The target is a YlbF family regulator from Tumebacillus, possibly a single domain of it, and the binder is a 63-residue minibinder. Every structure and outcome here comes from computation, and none rests on a binding measurement.

Target sequence: MSNALATHPVLAERAEQIGAMVTRSLEMSIFKQAERDLHQDGEAQSLIAELQQKQASGEEVDAVLDRLEGLDVVRHFTSAQQGLSEVIEHVTKILTATLSGRLDIVLEQEGGCCSSCPSTGCDGVSSAAGCTGSASTCSA

Starting design: QPSPLSRSEIVAGLIFQHNLRQFAERRLEESGGSEEARRELEEARDRAYLAYLLQMVAARLAQ

Modelled complex:
């Protein structure tokens, strides 16, 4: 929908703000620096090209990947990618939990506590999730 | 806690950034290499990589 932003302008603005926050995050900055360093390393680039060729031909890649993981620039890139991926995963999990929590809230009426205090207002609910553990009795 | 990247995700990420970088560099050369084109391609590359990571995370969470 090319006009989704016009249909829900406040939602679109908040979604754009989240994207901007990820783009401006420390994790994004570390990733961009690590990617630049990776690109400038001739040995890493030769091995990545070989990796791509072997994967495309269906050949085994373990030896090339082991060599790549031995390079500091590759380790830094992989670590930076992991960190950025964790930021994205965290945002996605919060959204999913909020949607699930709103479904629960709609079923029981809204309490409103989560909108004001991110560190204090929601922690008291975690013990109620213990009900999901009762199904594990058959395997223990 | 977030799951660490698997070996296949590491391979895919290395190949994706390599292809994306080569594509962006070729486009920059075709456009004459202006500073505006360079910045636009860097932003486009950043967005493409973030979209890639988002798809990977979404696939993990769907399992």
């Amino acid at each position: 929908m090319s006009n989704a932003l016009a249909t829900h302008p406040v939602l679109a603005e908040r979604a754009e703000q989240i994207g901007a926050m990820v783009t401006r995050s420390l994790e994004m900055s570390i990733f961009k620096q690590a990617e630049r360093d990776l690109h400038q390393d001739g040995e890493a680039q030769s091995l990545i090209a070989e990796l791509q060729q072997k994967q495309a031909s269906g050949e085994e890649v373990d030896a090339v990947l082991d060599r790549l993981e031995g390079l500091d620039v590759v380790r830094h890139f992989t670590s930076a990618q992991q960190g950025l991926s964790e930021v994205i995963e965290h945002v996605t999990k919060i959204l999913t939990a909020t949607l699930s929590g709103r479904l629960d809230i709609v079923l029981e009426q809204e309490g409103g506590c989560c909108s004001s205090c991110p560190s204090t207002g929601c922690d008291g609910v975690s013990s109620a999730a213990g009900c999901t553990g009762s199904a594990s009795t058959c395997s223990a | 806690q977030p799951s660490p990247l698997s070996r296949s995700e590491i391979v895919a990420g290395l190949i994706f950034q390599h292809n994306l970088r080569q594509f962006a560099e070729r486009r920059l050369e075709e456009s004459g290499g202006s500073e505006e084109a360079r910045r636009e391609l860097e932003e486009a590359r950043d967005r493409a990589y973030l979209a890639y990571l988002l798809q990977m995370v979404a696939a993990r969470l769907a399992q």

The binder lays an N-terminal loop and two helices across a helical face of the target. The loop's backbone hydrogen-bonds to target Q82. Helix 1 sets V11, L14 and I15 against a patch that includes target L51, L65, V74 and F77, while helix 2 brings Y49, L50, L53 and V57 to target M28, F31, F77, L84 and I88. Salt bridges surround these contacts, linking binder R7 to target D66 and E69, binder R21 and R45 to target E35, and binder D46 to target K32. Each step is made from, and compared with, the best design so far, called the current lead.

## Step 1: Q1->M

Q1->M, at the tip of the binder's loop, is predicted to be tolerated. The glutamine only grazes target K93, and methionine finds no lasting partner, so there seems little to lose here. Binder E42 gains a salt bridge to target R36 without a net benefit. The starting design remains the current lead.

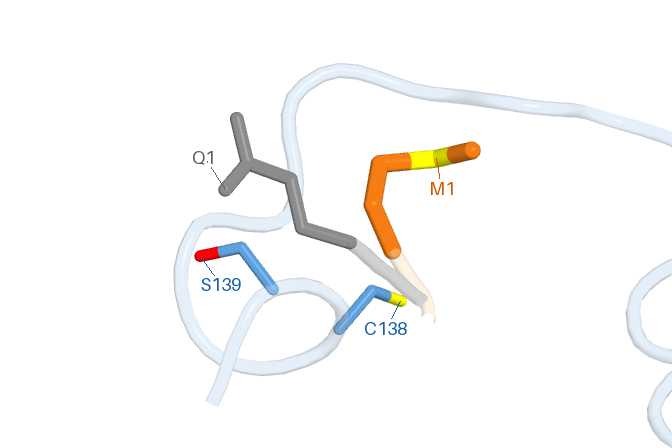
Q1->M near target C138 and S139, with the old side chain in gray, the new one in orange and target residues in blue. These views use one predicted model apiece and draw its polar contacts as dashes; the discussion ignores those that don't recur across predictions.

## Step 2: L14->F

In helix 1, L14->F is predicted to be damaging. Leucine sits against target L51, V74 and F77, and phenylalanine reaches L65 and L68 as well. However, binder Y49 loses target F77, and binder Q17 shifts from target L38 to E35. The larger ring probably crowds the patch and displaces its neighbors, so the extra contact does not pay. Leucine stays.

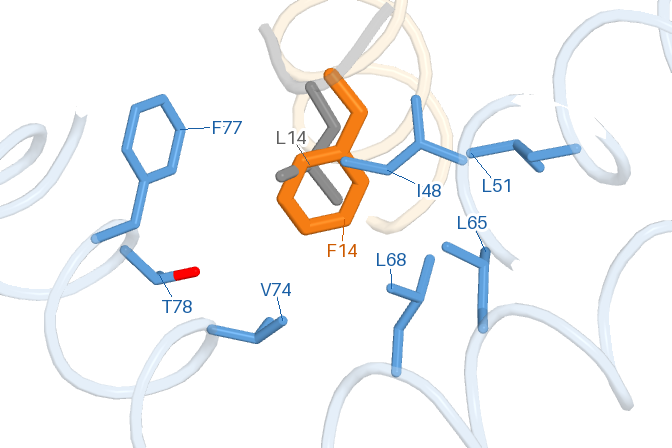
L14->F among target I48, L51, L65, L68, V74, F77 and T78.

## Step 3: N19->A and D46->E

The pair N19->A and D46->E is predicted to be tolerated. In helix 2, glutamate keeps the aspartate's contact with target M28 and its salt bridge to K32. In helix 1, alanine gives up a hydrogen bond to target Q52, which suggests that this bond is dispensable. Neither mutation is carried forward.

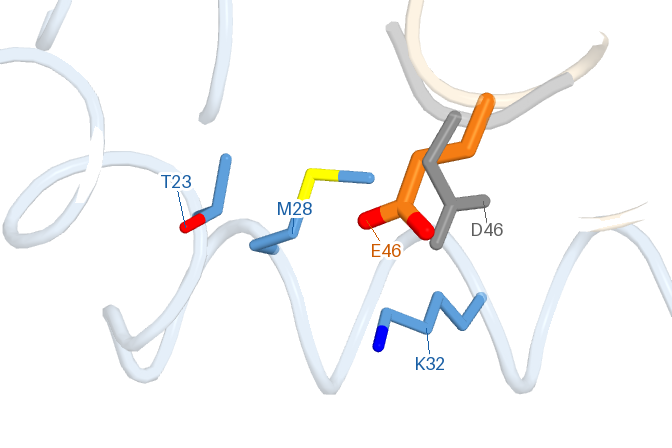
D46->E beside target T23, M28 and K32.

## Step 4: D46->A and Y49->G

Combining D46->A and Y49->G in helix 2 has a damaging predicted effect. Alanine still touches target K32 but loses the salt bridge and the contact with M28. Glycine leaves only a faint contact with target F31, where tyrosine lay against F31 and F77 and hydrogen-bonded to Q81. Either loss could matter, as could glycine's tendency to destabilize helices. The current lead stands.

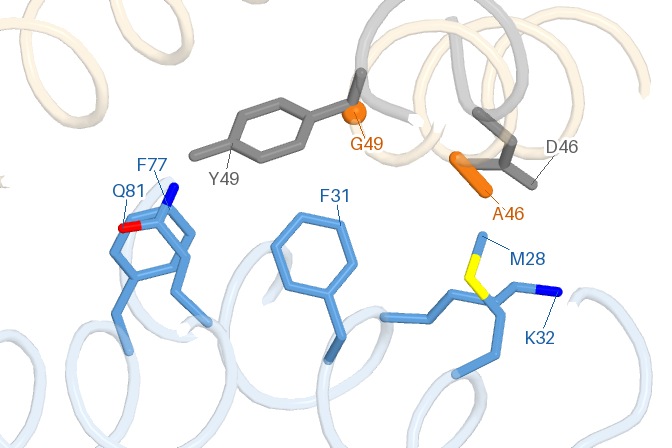
D46->A and Y49->G facing target M28, F31, K32, F77 and Q81.

## Step 5: E9->Q and R21->Y

E9->Q with R21->Y, both in helix 1, is predicted to be damaging. Position 9 only brushes target Q81 in either form. Tyrosine at 21 lies against target E35 and H39 but cannot replace arginine's salt bridge to E35, and that acid now sits close to the like charge of binder D46. Losing the positive charge is the likelier cause, though it is not tested alone. Both mutations are dropped.

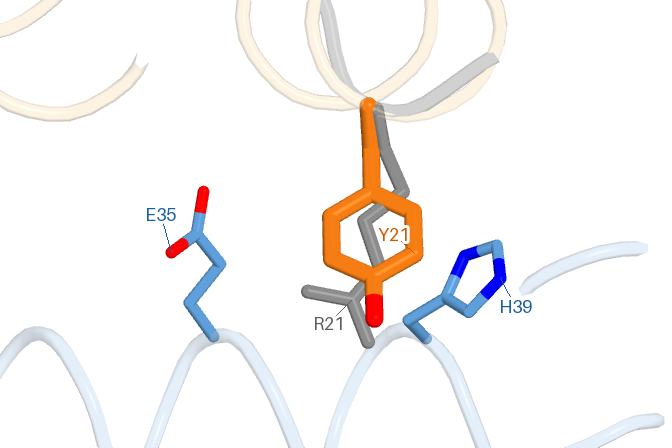
R21->Y beside target E35 and H39, with the old binder overlaid on the new model.

## Step 6: E42->W and L50->V

The prediction for E42->W and L50->V, both in helix 2, is that they are damaging. Tryptophan makes no stable contact where glutamate was just within reach of target R36. Leucine at 50 spans target M28 and L84, whereas valine reaches only M28, and binder Y49 loses target F77. Valine may be too short here, and it suits a helix less well. The current lead is unchanged.

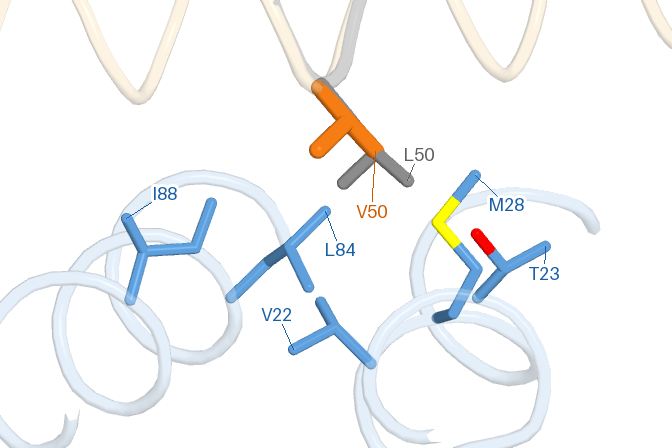
L50->V with target V22, T23, M28, L84 and I88.

## Step 7: I10->L and L54->F

Together, I10->L in helix 1 and L54->F in helix 2 are predicted to be damaging. Leucine keeps target T78 and adds E69, while phenylalanine retains the contact with target I88. The losses lie elsewhere: binder L14 separates from target L51 and V74, and binder Y49 from target F77. One or both mutations may alter how the helices settle, and neither is kept.

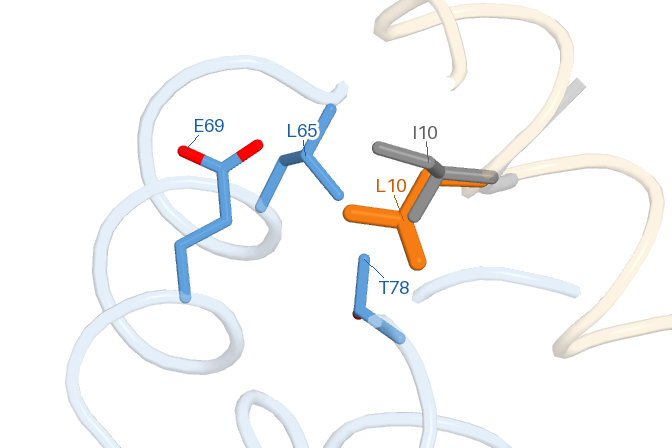
I10->L next to target L65, E69 and T78.

## Step 8: P4->M and L61->I

P4->M in the loop and L61->I at the end of helix 2 come out as tolerated in the prediction. Position 4 skims target Q82 before and after. Isoleucine keeps target T92 but lets go of K93, and binder P2 loses target E86. These peripheral contacts appear to count for little, and the current lead stays as it is.

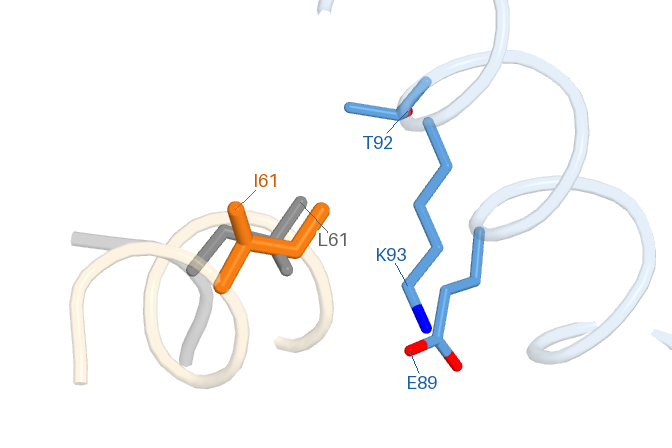
L61->I near target E89, T92 and K93.

## Step 9: P2->S and E43->R

P2->S in the loop, paired with E43->R in helix 2, is predicted to be advantageous. Proline rests on target E86 and E89, while serine has no persistent contact in this model, and position 43 has none before or after. The contacts do not explain the gain. A freer loop or a more positive binder facing an acidic target might contribute. Both mutations enter the current lead.

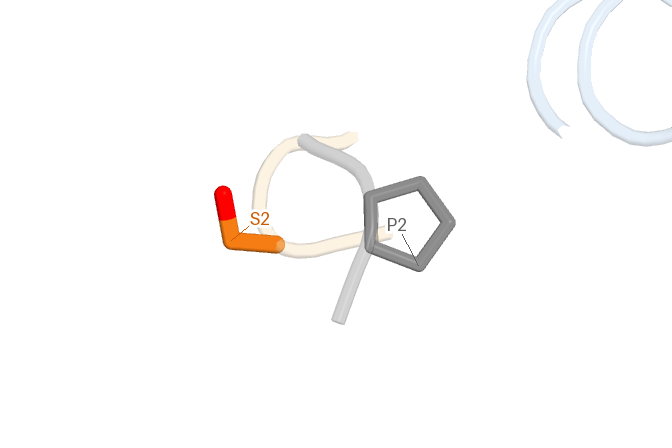
P2->S, with the old binder overlaid on the new model and no target residue near enough to draw.

## Step 10: E25->K and A58->V

Making E25->K in helix 1 and A58->V in helix 2 is predicted to be tolerated. Lysine loses glutamate's hydrogen bond to target H39, and neither residue at 58 engages the target. That even a charge reversal passes suggests the bond to H39 is minor. The current lead keeps E25 and A58.

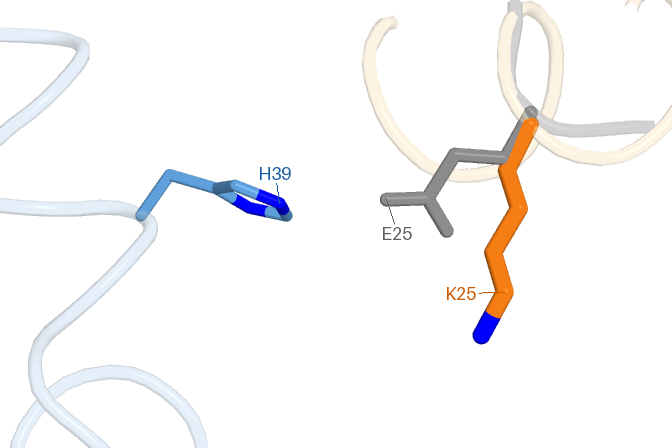
E25->K near target H39.

## Step 11: R7->M and I15->L

For R7->M and I15->L in helix 1, the predicted result is damaging. In the current lead, arginine forms salt bridges with target D62, D66 and E69. Methionine touches target L65 and E69 but offers the acids no countercharge. Leucine at 15 keeps target L51 and Q52 but loses Q55, and binder H18 loses its hydrogen bond to target Q45. The missing charge is a plausible cause, although the two mutations are not separated. Both are discarded.

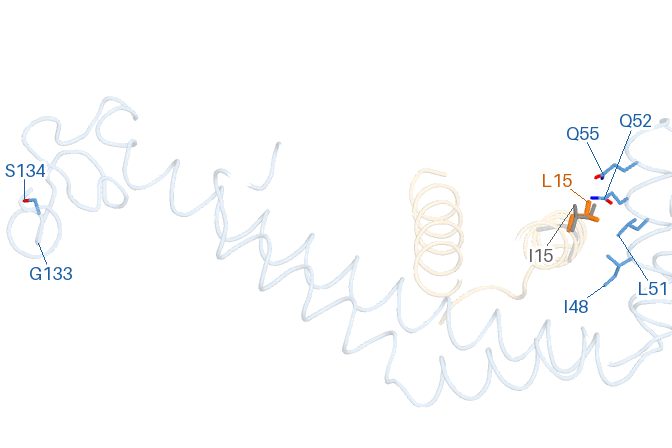
I15->L with target I48, L51, Q52 and Q55.

## Step 12: Y49->F

On its own, Y49->F in helix 2 is predicted to be advantageous. Removing the hydroxyl ends the hydrogen bond to target Q81, but the ring still lies against F31 and F77 and now rests on Q81 too. Binder L54 loosens from target I88. The site seems to value the aromatic ring, while the hydroxyl's bond may not repay the cost of shedding water. F49 joins the current lead.

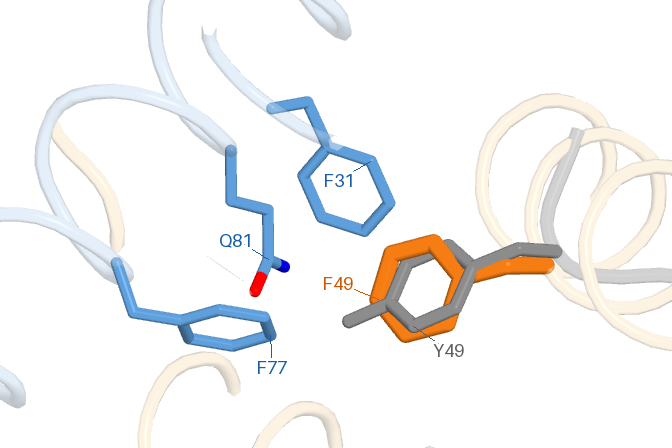
Y49->F against target F31, F77 and Q81.

## Step 13: Q1->N and L53->Y

Q1->N in the loop with L53->Y in helix 2 is predicted to be damaging. Asparagine makes only glancing contact with target E89 and K93. Tyrosine keeps target Q81 and L84, hydrogen-bonds to Q81 and trades I88 for F31. Meanwhile, binder F49 leaves target F77 and Q81 and meets E35, which suggests that the new ring pushes it out of place. The pair is not retained.

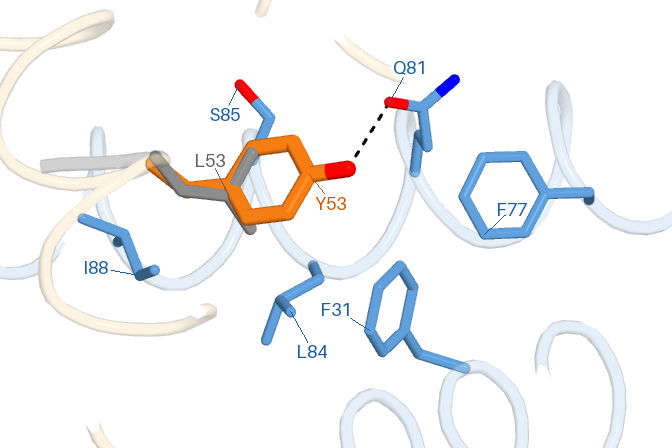
L53->Y among target F31, F77, Q81, L84, S85 and I88.

## Step 14: Q1->N and L14->M

Pairing Q1->N with L14->M is predicted to be damaging. Asparagine just skims target K93 and Q109. Methionine holds target V74 and F77 but exchanges I48 and L51 for L38. Binder F49 loses target F77, and binder S3 loses its backbone hydrogen bond to target Q82. Taken with step 2, this suggests that leucine's shape matters beyond its hydrophobicity, though Q1->N may contribute. The current lead holds.

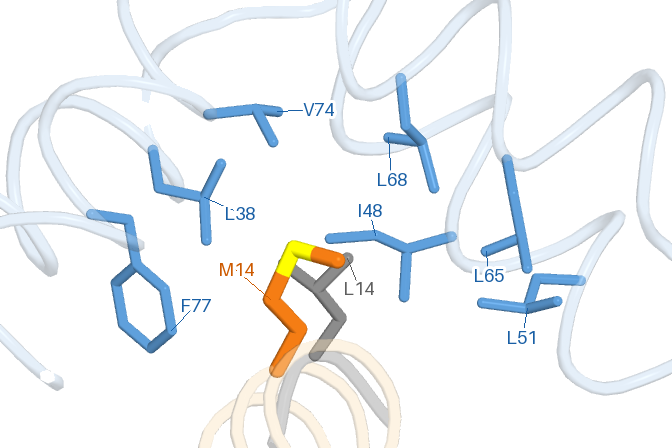
L14->M surrounded by target L38, I48, L51, L65, L68, V74 and F77.

## Step 15: I10->H and F49->E

I10->H together with F49->E is predicted to be severely damaging. Histidine stays on target T78 and adds a hydrogen bond to it. Glutamate abandons the ring's contacts with target F31, F77 and Q81 and puts a negative charge near target E35, which loses its salt bridges to binder R21 and R45. The acid probably disrupts both the aromatic packing and the charge network, although histidine's share is unknown. Neither mutation is adopted.

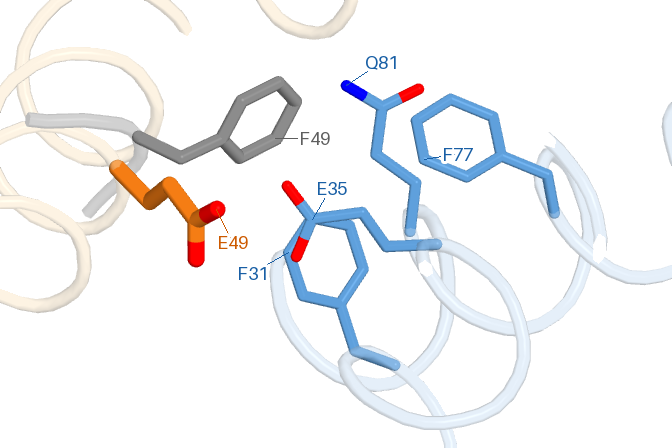
F49->E near target F31, E35, F77 and Q81.

## Step 16: H18->Y and L54->H

H18->Y in helix 1 and L54->H in helix 2 are jointly predicted to be advantageous. Tyrosine gives up histidine's hydrogen bond to target Q45 but lies across Q45, I48 and A49. Histidine at 54 settles on target I88, which leucine was only grazing. Binder V57 also gains target S85, and binder L61 gains target E89. Broader packing at both ends of the interface may explain the gain, and both mutations pass into the current lead.

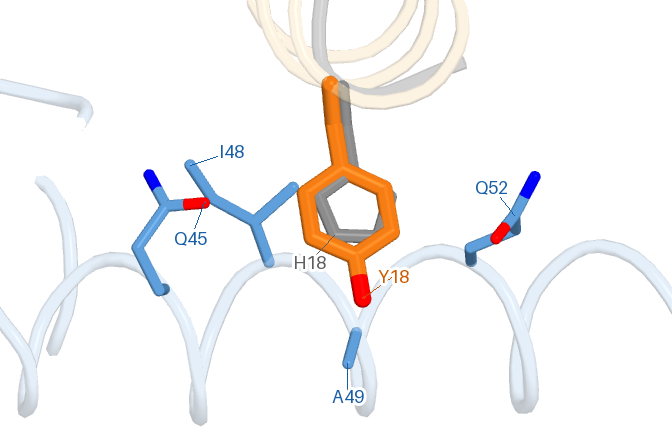
H18->Y alongside target Q45, I48, A49 and Q52.

## Step 17: V11->A and E25->D

In helix 1, V11->A and E25->D are predicted to be tolerated. Alanine keeps target L65 but loses L51, and aspartate only brushes target H39 where glutamate made a hydrogen bond. Binder L14 also loses target L51, and binder I15 loses target Q55. The contacts do not show why these losses cost so little. The current lead is retained.

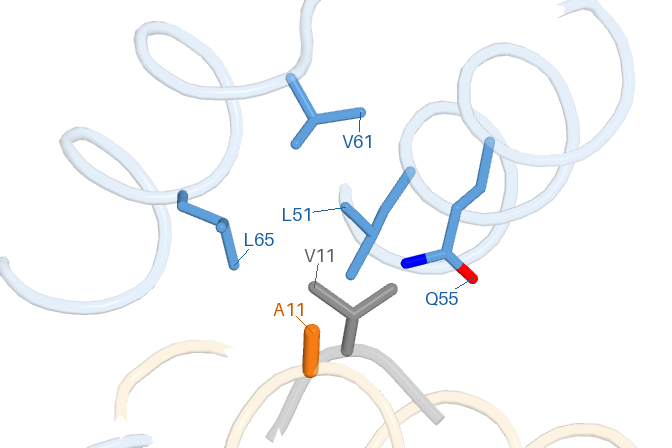
V11->A with target L51, Q55, V61 and L65.

## The resulting design

The best design is the one from step 16, carrying P2->S, H18->Y, E43->R, Y49->F and L54->H. It is predicted to be far better than the start, and its interface is modelled with confidence. In this model, binder S2 touches target E86 and hydrogen-bonds to E89, contacts not seen when it first appears.

Final sequence: QSSPLSRSEIVAGLIFQYNLRQFAERRLEESGGSEEARRELERARDRAFLAYLHQMVAARLAQ

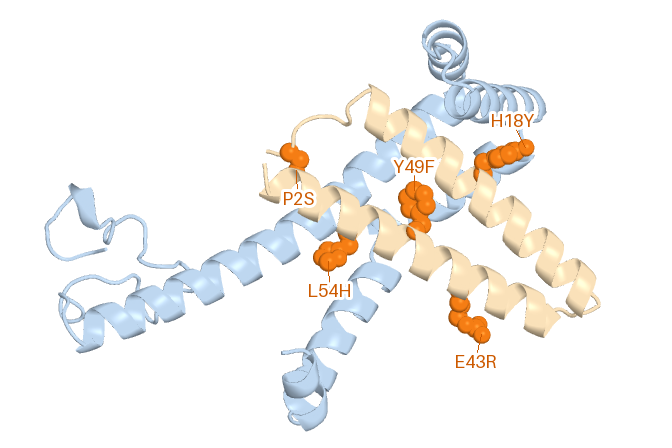
The whole final complex, with the target in pale blue, the binder in pale orange and side chains that differ from the start as orange spheres.

## What this target wants

The predictions favor a closely fitted hydrophobic center. Single mutations give the clearest evidence: phenylalanine is preferred to tyrosine at binder position 49, against target F31 and F77, and leucine to phenylalanine at 14, against target L51, V74 and F77. Paired mutations, whose effects are less certain, support leucine at binder 50 and 53 over target L84, isoleucine at 10 and 15, and tyrosine at 18 together with histidine at 54.

Around that center, they favor complementary charge: binder R7 facing target D62, D66 and E69, binder R21 and R45 at target E35, and either acid at binder 46 for target K32. Binder S2 and R43 help as a pair for unclear reasons, while positions 4, 11, 19, 25, 58 and 61 accept the substitutions tried.

The predictions argue against an acid or glycine at binder 49, larger rings at 14 or 53, a shorter side chain at 50, and neutral replacements for R7 or R21. They also disfavor added contacts that come at the cost of separating binder residue 49 from target F77.